# Fitting a minibinder to a DUF4325 domain

A surface that mixes charges, hydroxyl groups and small nonpolar patches poses a problem of compromise. A binder must cover the nonpolar patches, yet offer new partners to the polar groups it takes away from water. The site here, formed by helices and loops of a DUF4325 domain-containing protein from Bacteria candidate phyla, is such a surface. An 89-residue minibinder meets it mainly with side chains from its β-strands.

Target sequence, possibly one domain of the protein: MIIQMSKFGNVLTSRPAGGEAYKALRPRLSELKSGDNIKLDFSGVDVLTPSWADEFLAPLLKDYPKQVVWLNTDNASVQETLKILGYDR

Starting binder: MDLLEKKVRKFIRILKSSSNDREKVKALYEKFGKQLLKDDLIKEFKLKESGNTVVFSLTDKDGDSYFIHFVLKDKNNPKPSAYFDKQKK

Predicted starting complex, target first:
Amino acid sequence: MIIQMSKFGNVLTSRPAGGEAYKALRPRLSELKSGDNIKLDFSGVDVLTPSWADEFLAPLLKDYPKQVVWLNTDNASVQETLKILGYDR
Amino acid sequence: MDLLEKKVRKFIRILKSSSNDREKVKALYEKFGKQLLKDDLIKEFKLKESGNTVVFSLTDKDGDSYFIHFVLKDKNNPKPSAYFDKQKK
Repeated sequence: MIIQMSKFGNVLTSRPAGGEAYKALRPRLSELKSGDNIKLDFSGVDVLTPSWADEFLAPLLKDYPKQVVWLNTDNASVQETLKILGYDR
Repeated sequence: MDLLEKKVRKFIRILKSSSNDREKVKALYEKFGKQLLKDDLIKEFKLKESGNTVVFSLTDKDGDSYFIHFVLKDKNNPKPSAYFDKQKK
């Protein structure tokens, strides 16, 4: 399952927006096939702040431990945010 | 709002009113970071860039992180913009 993060916007800021994005994603996650991973694709994202990412990724990683794969994370804002939050690449 | 955060927010206003030029933004970051080190307000700063995004990160004396995510003007970003995020250690 591939999630295009840019569908939430090219500028991903604020905690409330991150929380709402995860809530909007949850129905699609219920369709995840057995043995499949959740591939987060950050292409087209210009800004990812730690506040937005924390509200989106914390519940995702809690609900789907070891099932998240990171794609296209070469953007400086994305890299620094994932680094400060301590998330795997 | 503490002294460092006030200086960071003032600096963000300077960035927004400045050039849409990557090298000038990087020079402004370096000058600001060096001054904060000289004034003993931070332990370190880092600059990272990719695409249209230039990220300034600094660590204050308490270990807290401050991030400025600057986006240069392009087809998806009609104005240069800056986003501030503070993360407690």

All structures and changes in binding described here come from computation, not measurement. Each design edits the binder and is compared with the baseline, the best design up to that point.

## 1. S50->I

S50->I is predicted to destabilize the complex greatly. In the baseline, binder S50 on the first strand hydrogen-bonds to the backbone of target D74 and A76 and rests against N75. The variant cannot be placed reliably, so its contacts are unknown. A branched hydrocarbon plausibly suits this close, polar spot less well than a small hydroxyl does.

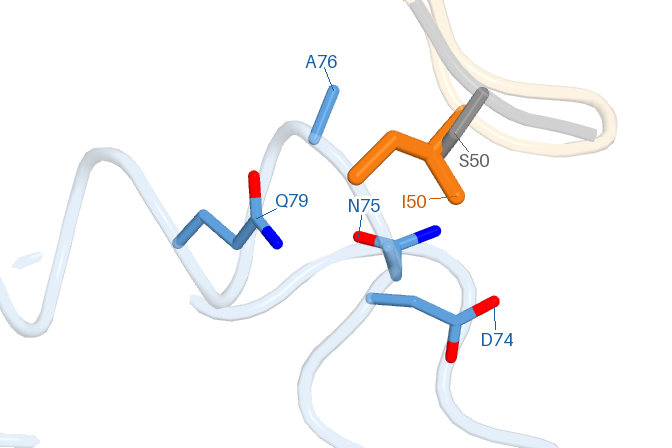
S50->I, laid onto the earlier design's pose, with the old side chain gray, the new one orange, and target D74, N75, A76 and Q79 blue. Throughout, dashed lines are the polar contacts of just the one model drawn; the description keeps to bonds found in a majority of the models.

## 2. K46->D and D85->Q

With K46->D and D85->Q, predicted binding is weaker. Binder position 46 makes no lasting contact in either form. On the fourth strand, binder D85 hydrogen-bonds to target T49 and S51 and lies against P50. Glutamine keeps S51 and P50 but loses T49, while binder K48 loses touch with target A76 and Q79. Either edit could be responsible.

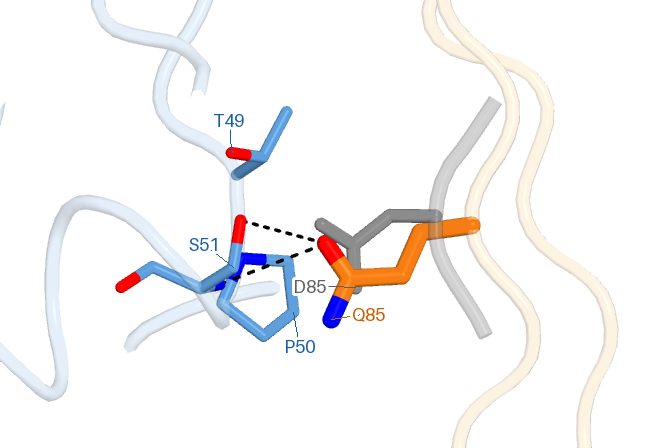
D85->Q beside target T49, P50 and S51.

## 3. S50->N and V55->A

Predicted binding is sharply reduced by S50->N together with V55->A. The edits replace the binder's backbone-bonding serine and shorten a second-strand valine that covers target A76, S77 and E80. No trustworthy arrangement of the complex emerges, and the cost cannot be divided between them.

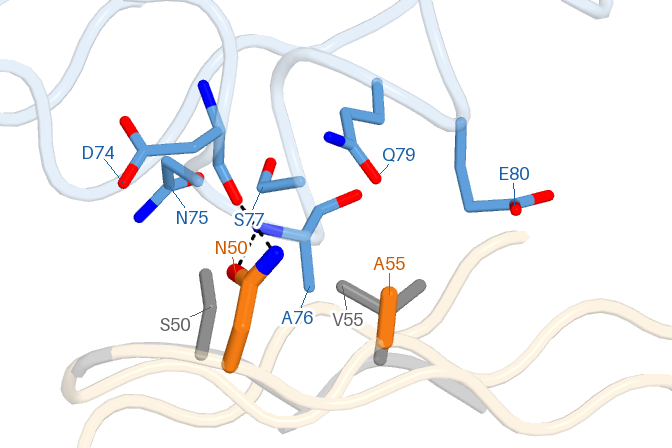
S50->N and V55->A with target D74, N75, A76, S77, Q79 and E80.

## 4. K48->R and S50->E

The pair K48->R and S50->E is predicted to impair binding. Arginine preserves binder K48's hydrogen bond to target Q79 and salt bridge with E80, but comes near the positive target K83. Binder E50 gives up the serine's backbone bonds and sits close to the negative target D74. Repulsion at either position, or the lost bonds, may outweigh a new contact between binder F67 and target E80.

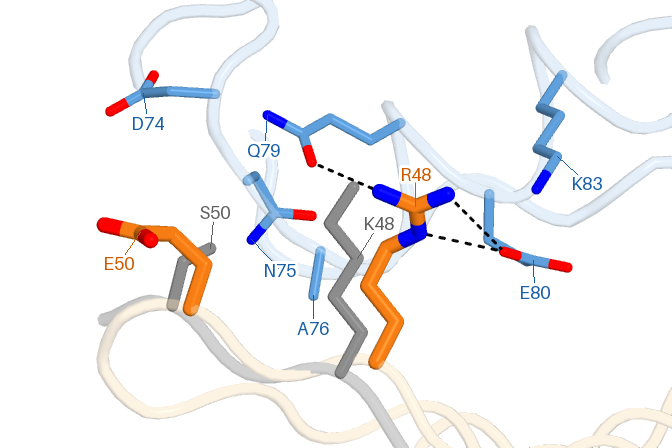
K48->R and S50->E among target D74, N75, A76, Q79, E80 and K83.

## 5. V55->Y

After V55->Y, predicted binding is essentially unchanged. Where the binder's valine touches target A76, S77 and E80, tyrosine touches only E80. Binder K48 slips off target Q79, but binder K46 gains a salt bridge with target E80, so losses and gains may cancel. The baseline keeps valine.

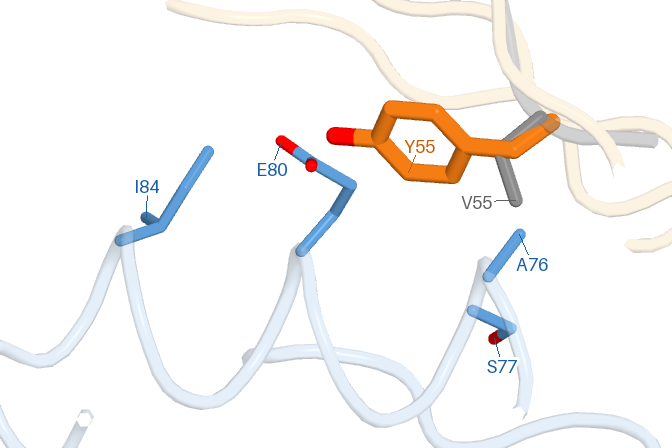
V55->Y near target A76, S77, E80 and I84.

## 6. V71->A and Y83->F

Combining V71->A with Y83->F gives weaker predicted binding. Binder V71, on the third strand, leans on target D46, whereas alanine only grazes D46 and V47. Binder Y83, on the fourth, covers target V11, T13 and V47, and phenylalanine here loses V47. Both edits remove atoms beside the same target loop, which may leave it too thinly covered.

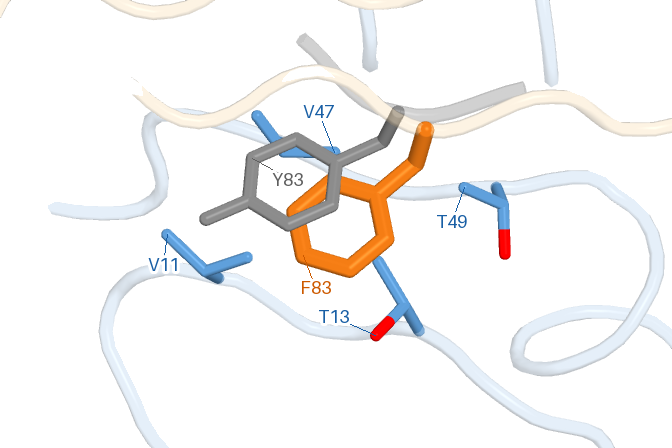
Y83->F against target V11, T13, V47 and T49.

## 7. N76->L

Predicted binding is reduced by N76->L. This binder loop residue only brushes target N10, whether it is asparagine or leucine, so the contacts do not explain the result.

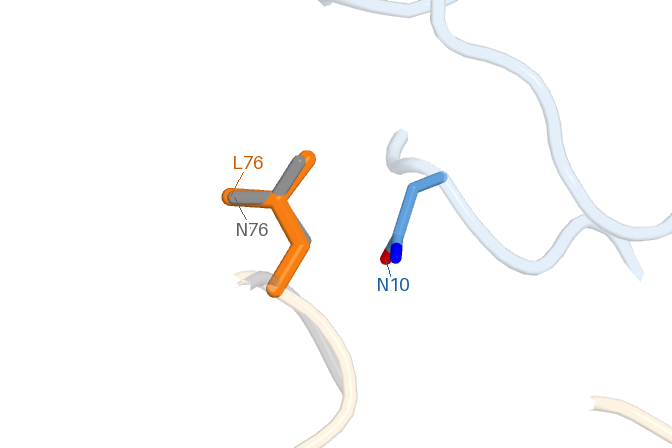
N76->L next to target N10.

## 8. E49->K

The charge reversal E49->K leaves predicted binding about the same. Both side chains, on the binder's first strand, make only glancing contact with target A76, which may be why the charge matters little. The backbone of binder N76 gains a hydrogen bond to target N10, and binder S50 loses its bond to target D74. The edit is not kept.

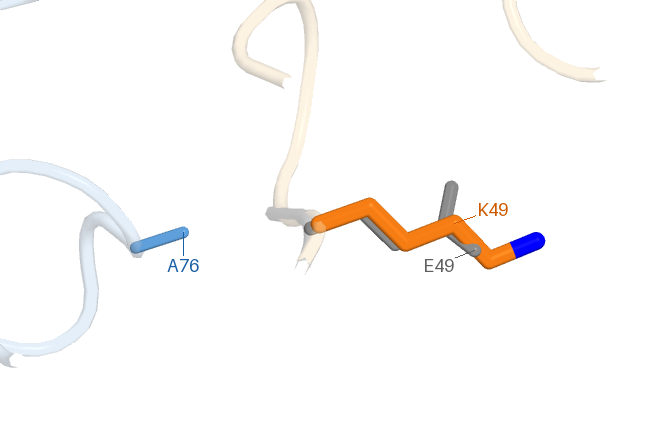
E49->K beside target A76.

## 9. F67->M

F67->M is predicted to stabilize the complex greatly. Binder F67, on the third strand, lies against target P50 and I84. Methionine holds both and also reaches E80. Its flexible, unbranched chain probably follows this uneven patch better than a rigid ring can.

Elsewhere, binder K46 gains a salt bridge with target E80 and binder D85 settles against target S51, although binder K48 leaves target Q79 and binder S50 loses its bond to target D74. This design becomes the baseline.

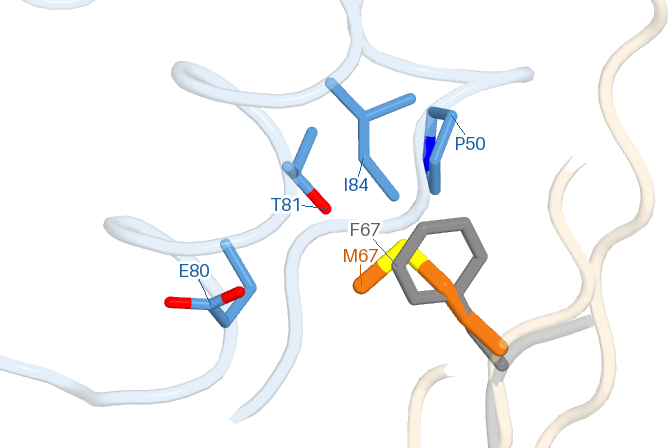
F67->M among target P50, E80, T81 and I84.

## 10. S50->F and Q87->Y

Predicted binding is much weaker with S50->F and Q87->Y. Binder F50 spreads over target D74, N75 and A76 but lacks the serine's bond to the A76 backbone. On the fourth strand, binder Y87 adds target D54 and L85 to the glutamine's contacts with P50 and I84, but drops its hydrogen bond to S51. Binder N77 also loses its bond to target N10. Wider contact apparently fails to repay the lost hydrogen bonds, though neither edit can be singled out.

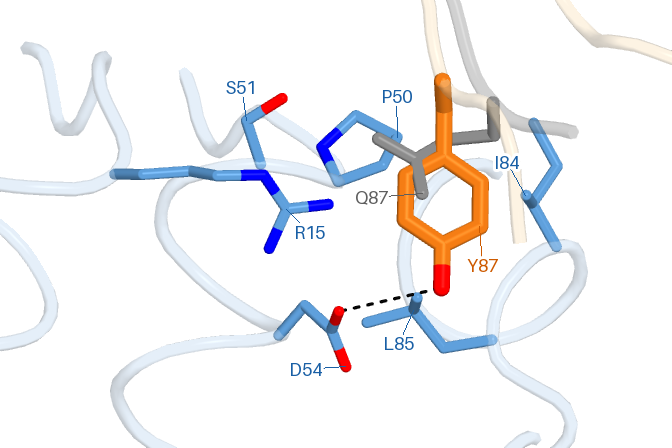
Q87->Y with target R15, P50, S51, D54, I84 and L85.

## 11. Y83->F

On its own, Y83->F makes no appreciable difference to predicted binding. The binder's ring still covers target V11, T13 and V47, so the hydroxyl seems dispensable. This casts suspicion on V71->A in design 6, although the baseline has since changed. Tyrosine stays.

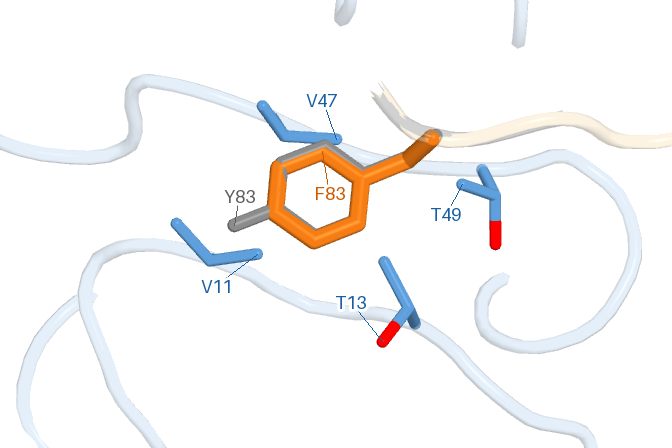
Y83->F over target V11, T13, V47 and T49.

## 12. K48->W

K48->W is predicted to impair binding severely. In this baseline, binder K48 lies along target E80, near the like charge of K83. Tryptophan removes that repulsion and touches target A76 and E80. Binder S50 and S57 even gain hydrogen bonds, to target D74 and E80 respectively, but the salt bridge from binder K46 to target E80 disappears. The bulky ring may disturb the polar partners around that glutamate.

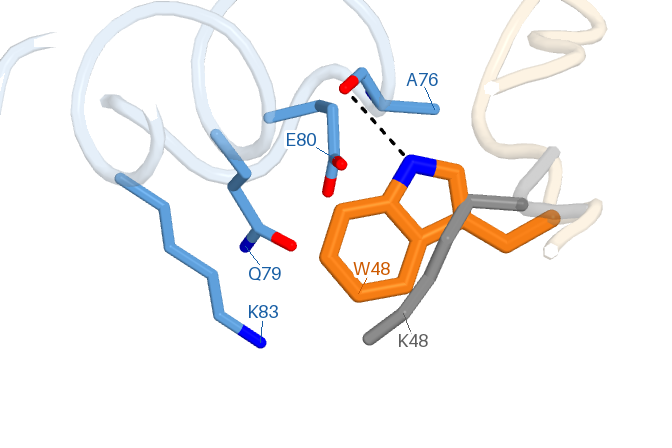
K48->W beside target A76, Q79, E80 and K83.

## 13. K48->N

With K48->N, predicted binding holds steady. The binder's asparagine touches target A76 and E80, as tryptophan does, but it also hydrogen-bonds to E80 and leaves binder K46's salt bridge intact. Position 48 therefore seems to need a polar side chain that fits more than it needs a positive charge. Lysine remains in the baseline.

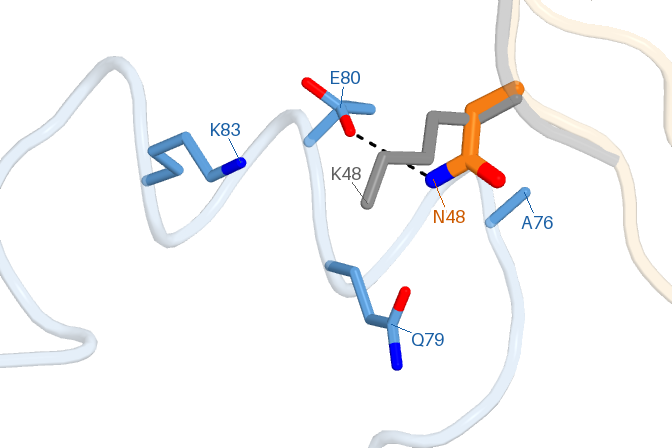
K48->N beside target A76, Q79, E80 and K83.

## 14. L41->K and K46->R

Predicted binding is improved when L41->K accompanies K46->R. Binder position 41, in a loop, has no persistent target contact before or after. On the first strand, binder R46 keeps the salt bridge with target E80 and now lies against K83, despite their like charges. Binder K48 moves away from that target lysine and back onto Q79, and binder S57 gains a hydrogen bond to target E80.

Arginine's broad, flat tip may help organize this polar cluster, but neither edit is tested alone. Both enter the baseline.

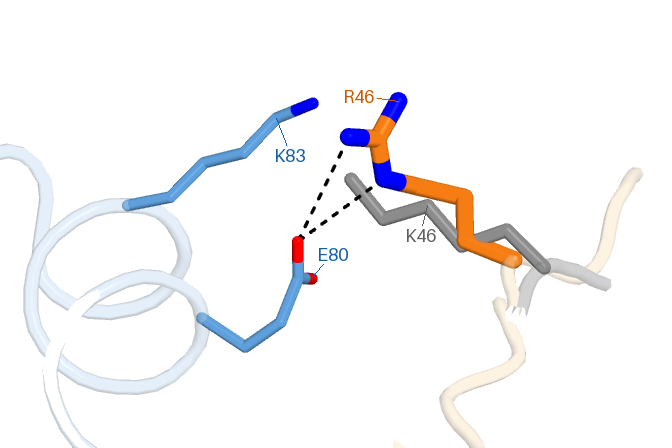
K46->R with target E80 and K83.

## 15. N77->G

N77->G is predicted to destabilize the complex. From a binder loop, N77 hydrogen-bonds to target N10 and D46. Glycine makes no lasting contact, and binder T53 also loses its bond to target N75. The amide probably secures this edge of the interface, and glycine may loosen the loop as well.

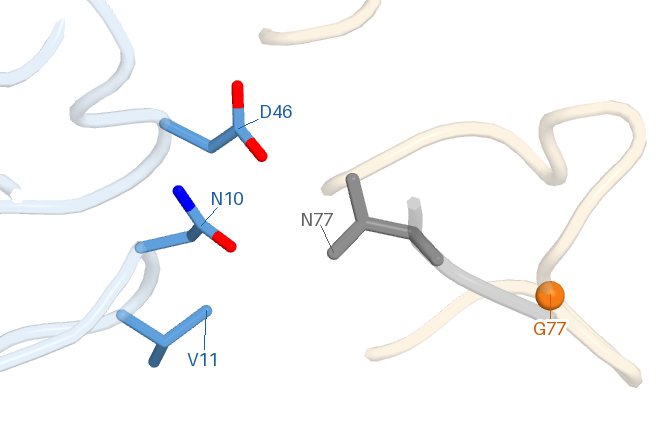
N77->G near target N10, V11 and D46.

## 16. D85->H

For D85->H, predicted binding is weaker. The binder's histidine retains target P50 and a hydrogen bond to S51, but loses T49 and the bond to the S51 backbone. Nearby, binder Q87 shifts from target P50 and S51 to I84. Glutamine in design 2 also loses T49, which suggests that a short carboxylate best fits the hydroxyl and backbone groups at the start of this target helix.

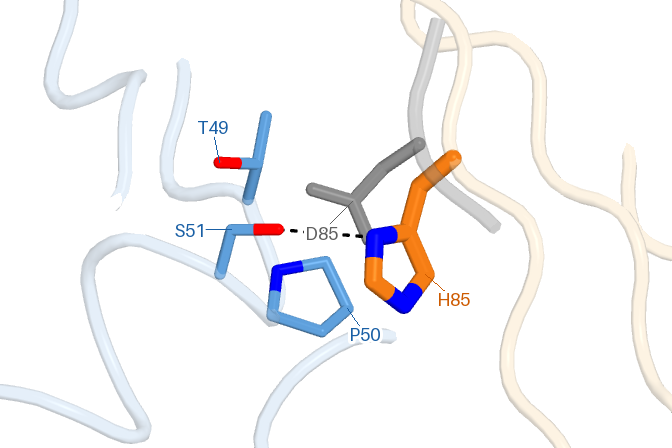
D85->H beside target T49, P50 and S51.

## 17. H69->A

H69->A is predicted to improve binding. Binder H69, on the third strand, presses against target V47, T49 and S77 and hydrogen-bonds to S77. Alanine scarcely reaches V47 and S77. Binder T53 also loses its bonds to target D46 and N75, and binder K48 leaves target A76.

In exchange, binder M67 reaches target T49, binder S57 closes against target E80, and binder Q87 bonds to target D54. Removing a partly buried polar ring may let the sheet settle more comfortably. The edit is carried into the baseline.

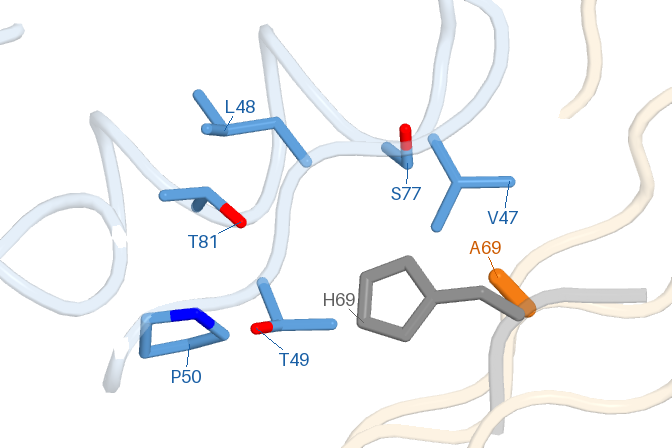
H69->A facing target V47, L48, T49, P50, S77 and T81.

## 18. K38->S

Predicted binding is effectively unchanged by K38->S. The position lies in the binder's second helix, where neither side chain has a steady partner on the target. The edit is not kept.

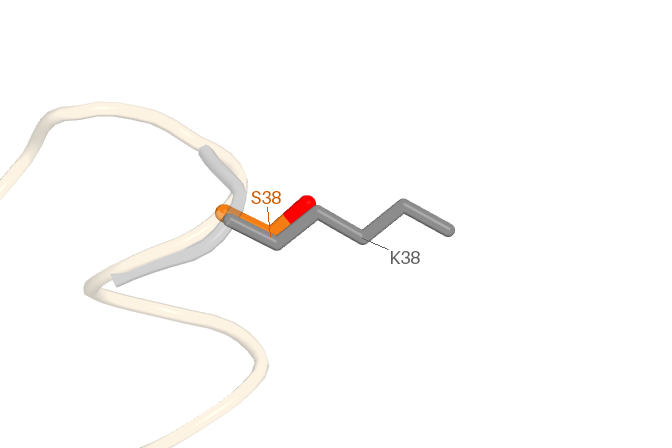
K38->S, with no target residue near enough to be drawn.

## What this target wants

The best design overall is design 17, which carries L41->K, K46->R, F67->M and H69->A. Its predicted binding is much stronger than that of the starting binder, and its interface is modelled with confidence.

Final binder: MDLLEKKVRKFIRILKSSSNDREKVKALYEKFGKQLLKDDKIKEFRLKESGNTVVFSLTDKDGDSYMIAFVLKDKNNPKPSAYFDKQKK

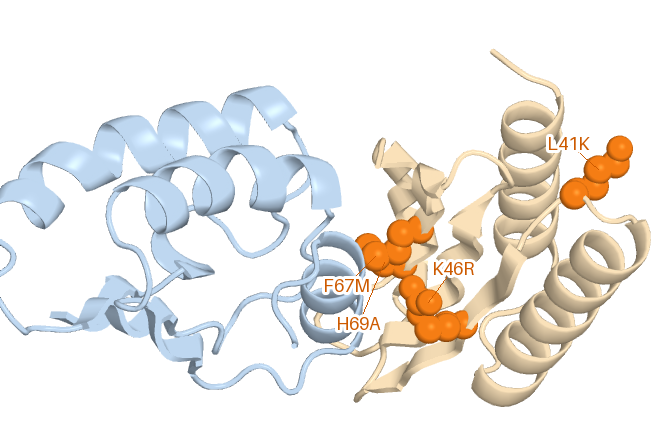
The whole final complex, with the target pale blue, the binder pale orange, and side chains that differ from the start as orange spheres.

At the center, the predictions favor a flexible nonpolar side chain at binder position 67, where methionine spans target T49, P50, E80 and I84, and alanine over histidine at neighboring position 69. Binder V55 covers target A76, S77 and E80, though tyrosine is tolerated there. An aromatic ring at binder position 83, with or without its hydroxyl, covers target V11, T13 and V47.

Around this center, the predictions favor closely fitted polar groups. Binder R46, K48 and S57 converge on target E80, and asparagine can stand in at position 48. Binder S50 bonds to the backbone of target A76, binder D85 to target S51, and binder Q87 to target R15 and D54. The asparagines at binder positions 76 and 77 are also worth keeping, although their contacts are not prominent in the final model.

The predictions disfavor tryptophan at binder position 48 and larger replacements for binder D85. Every design that replaces binder S50 also fares worse, though only isoleucine is tested alone. On this surface, the modelled complexes reward side chains that fit and leave room for their neighbors more than they reward added bulk.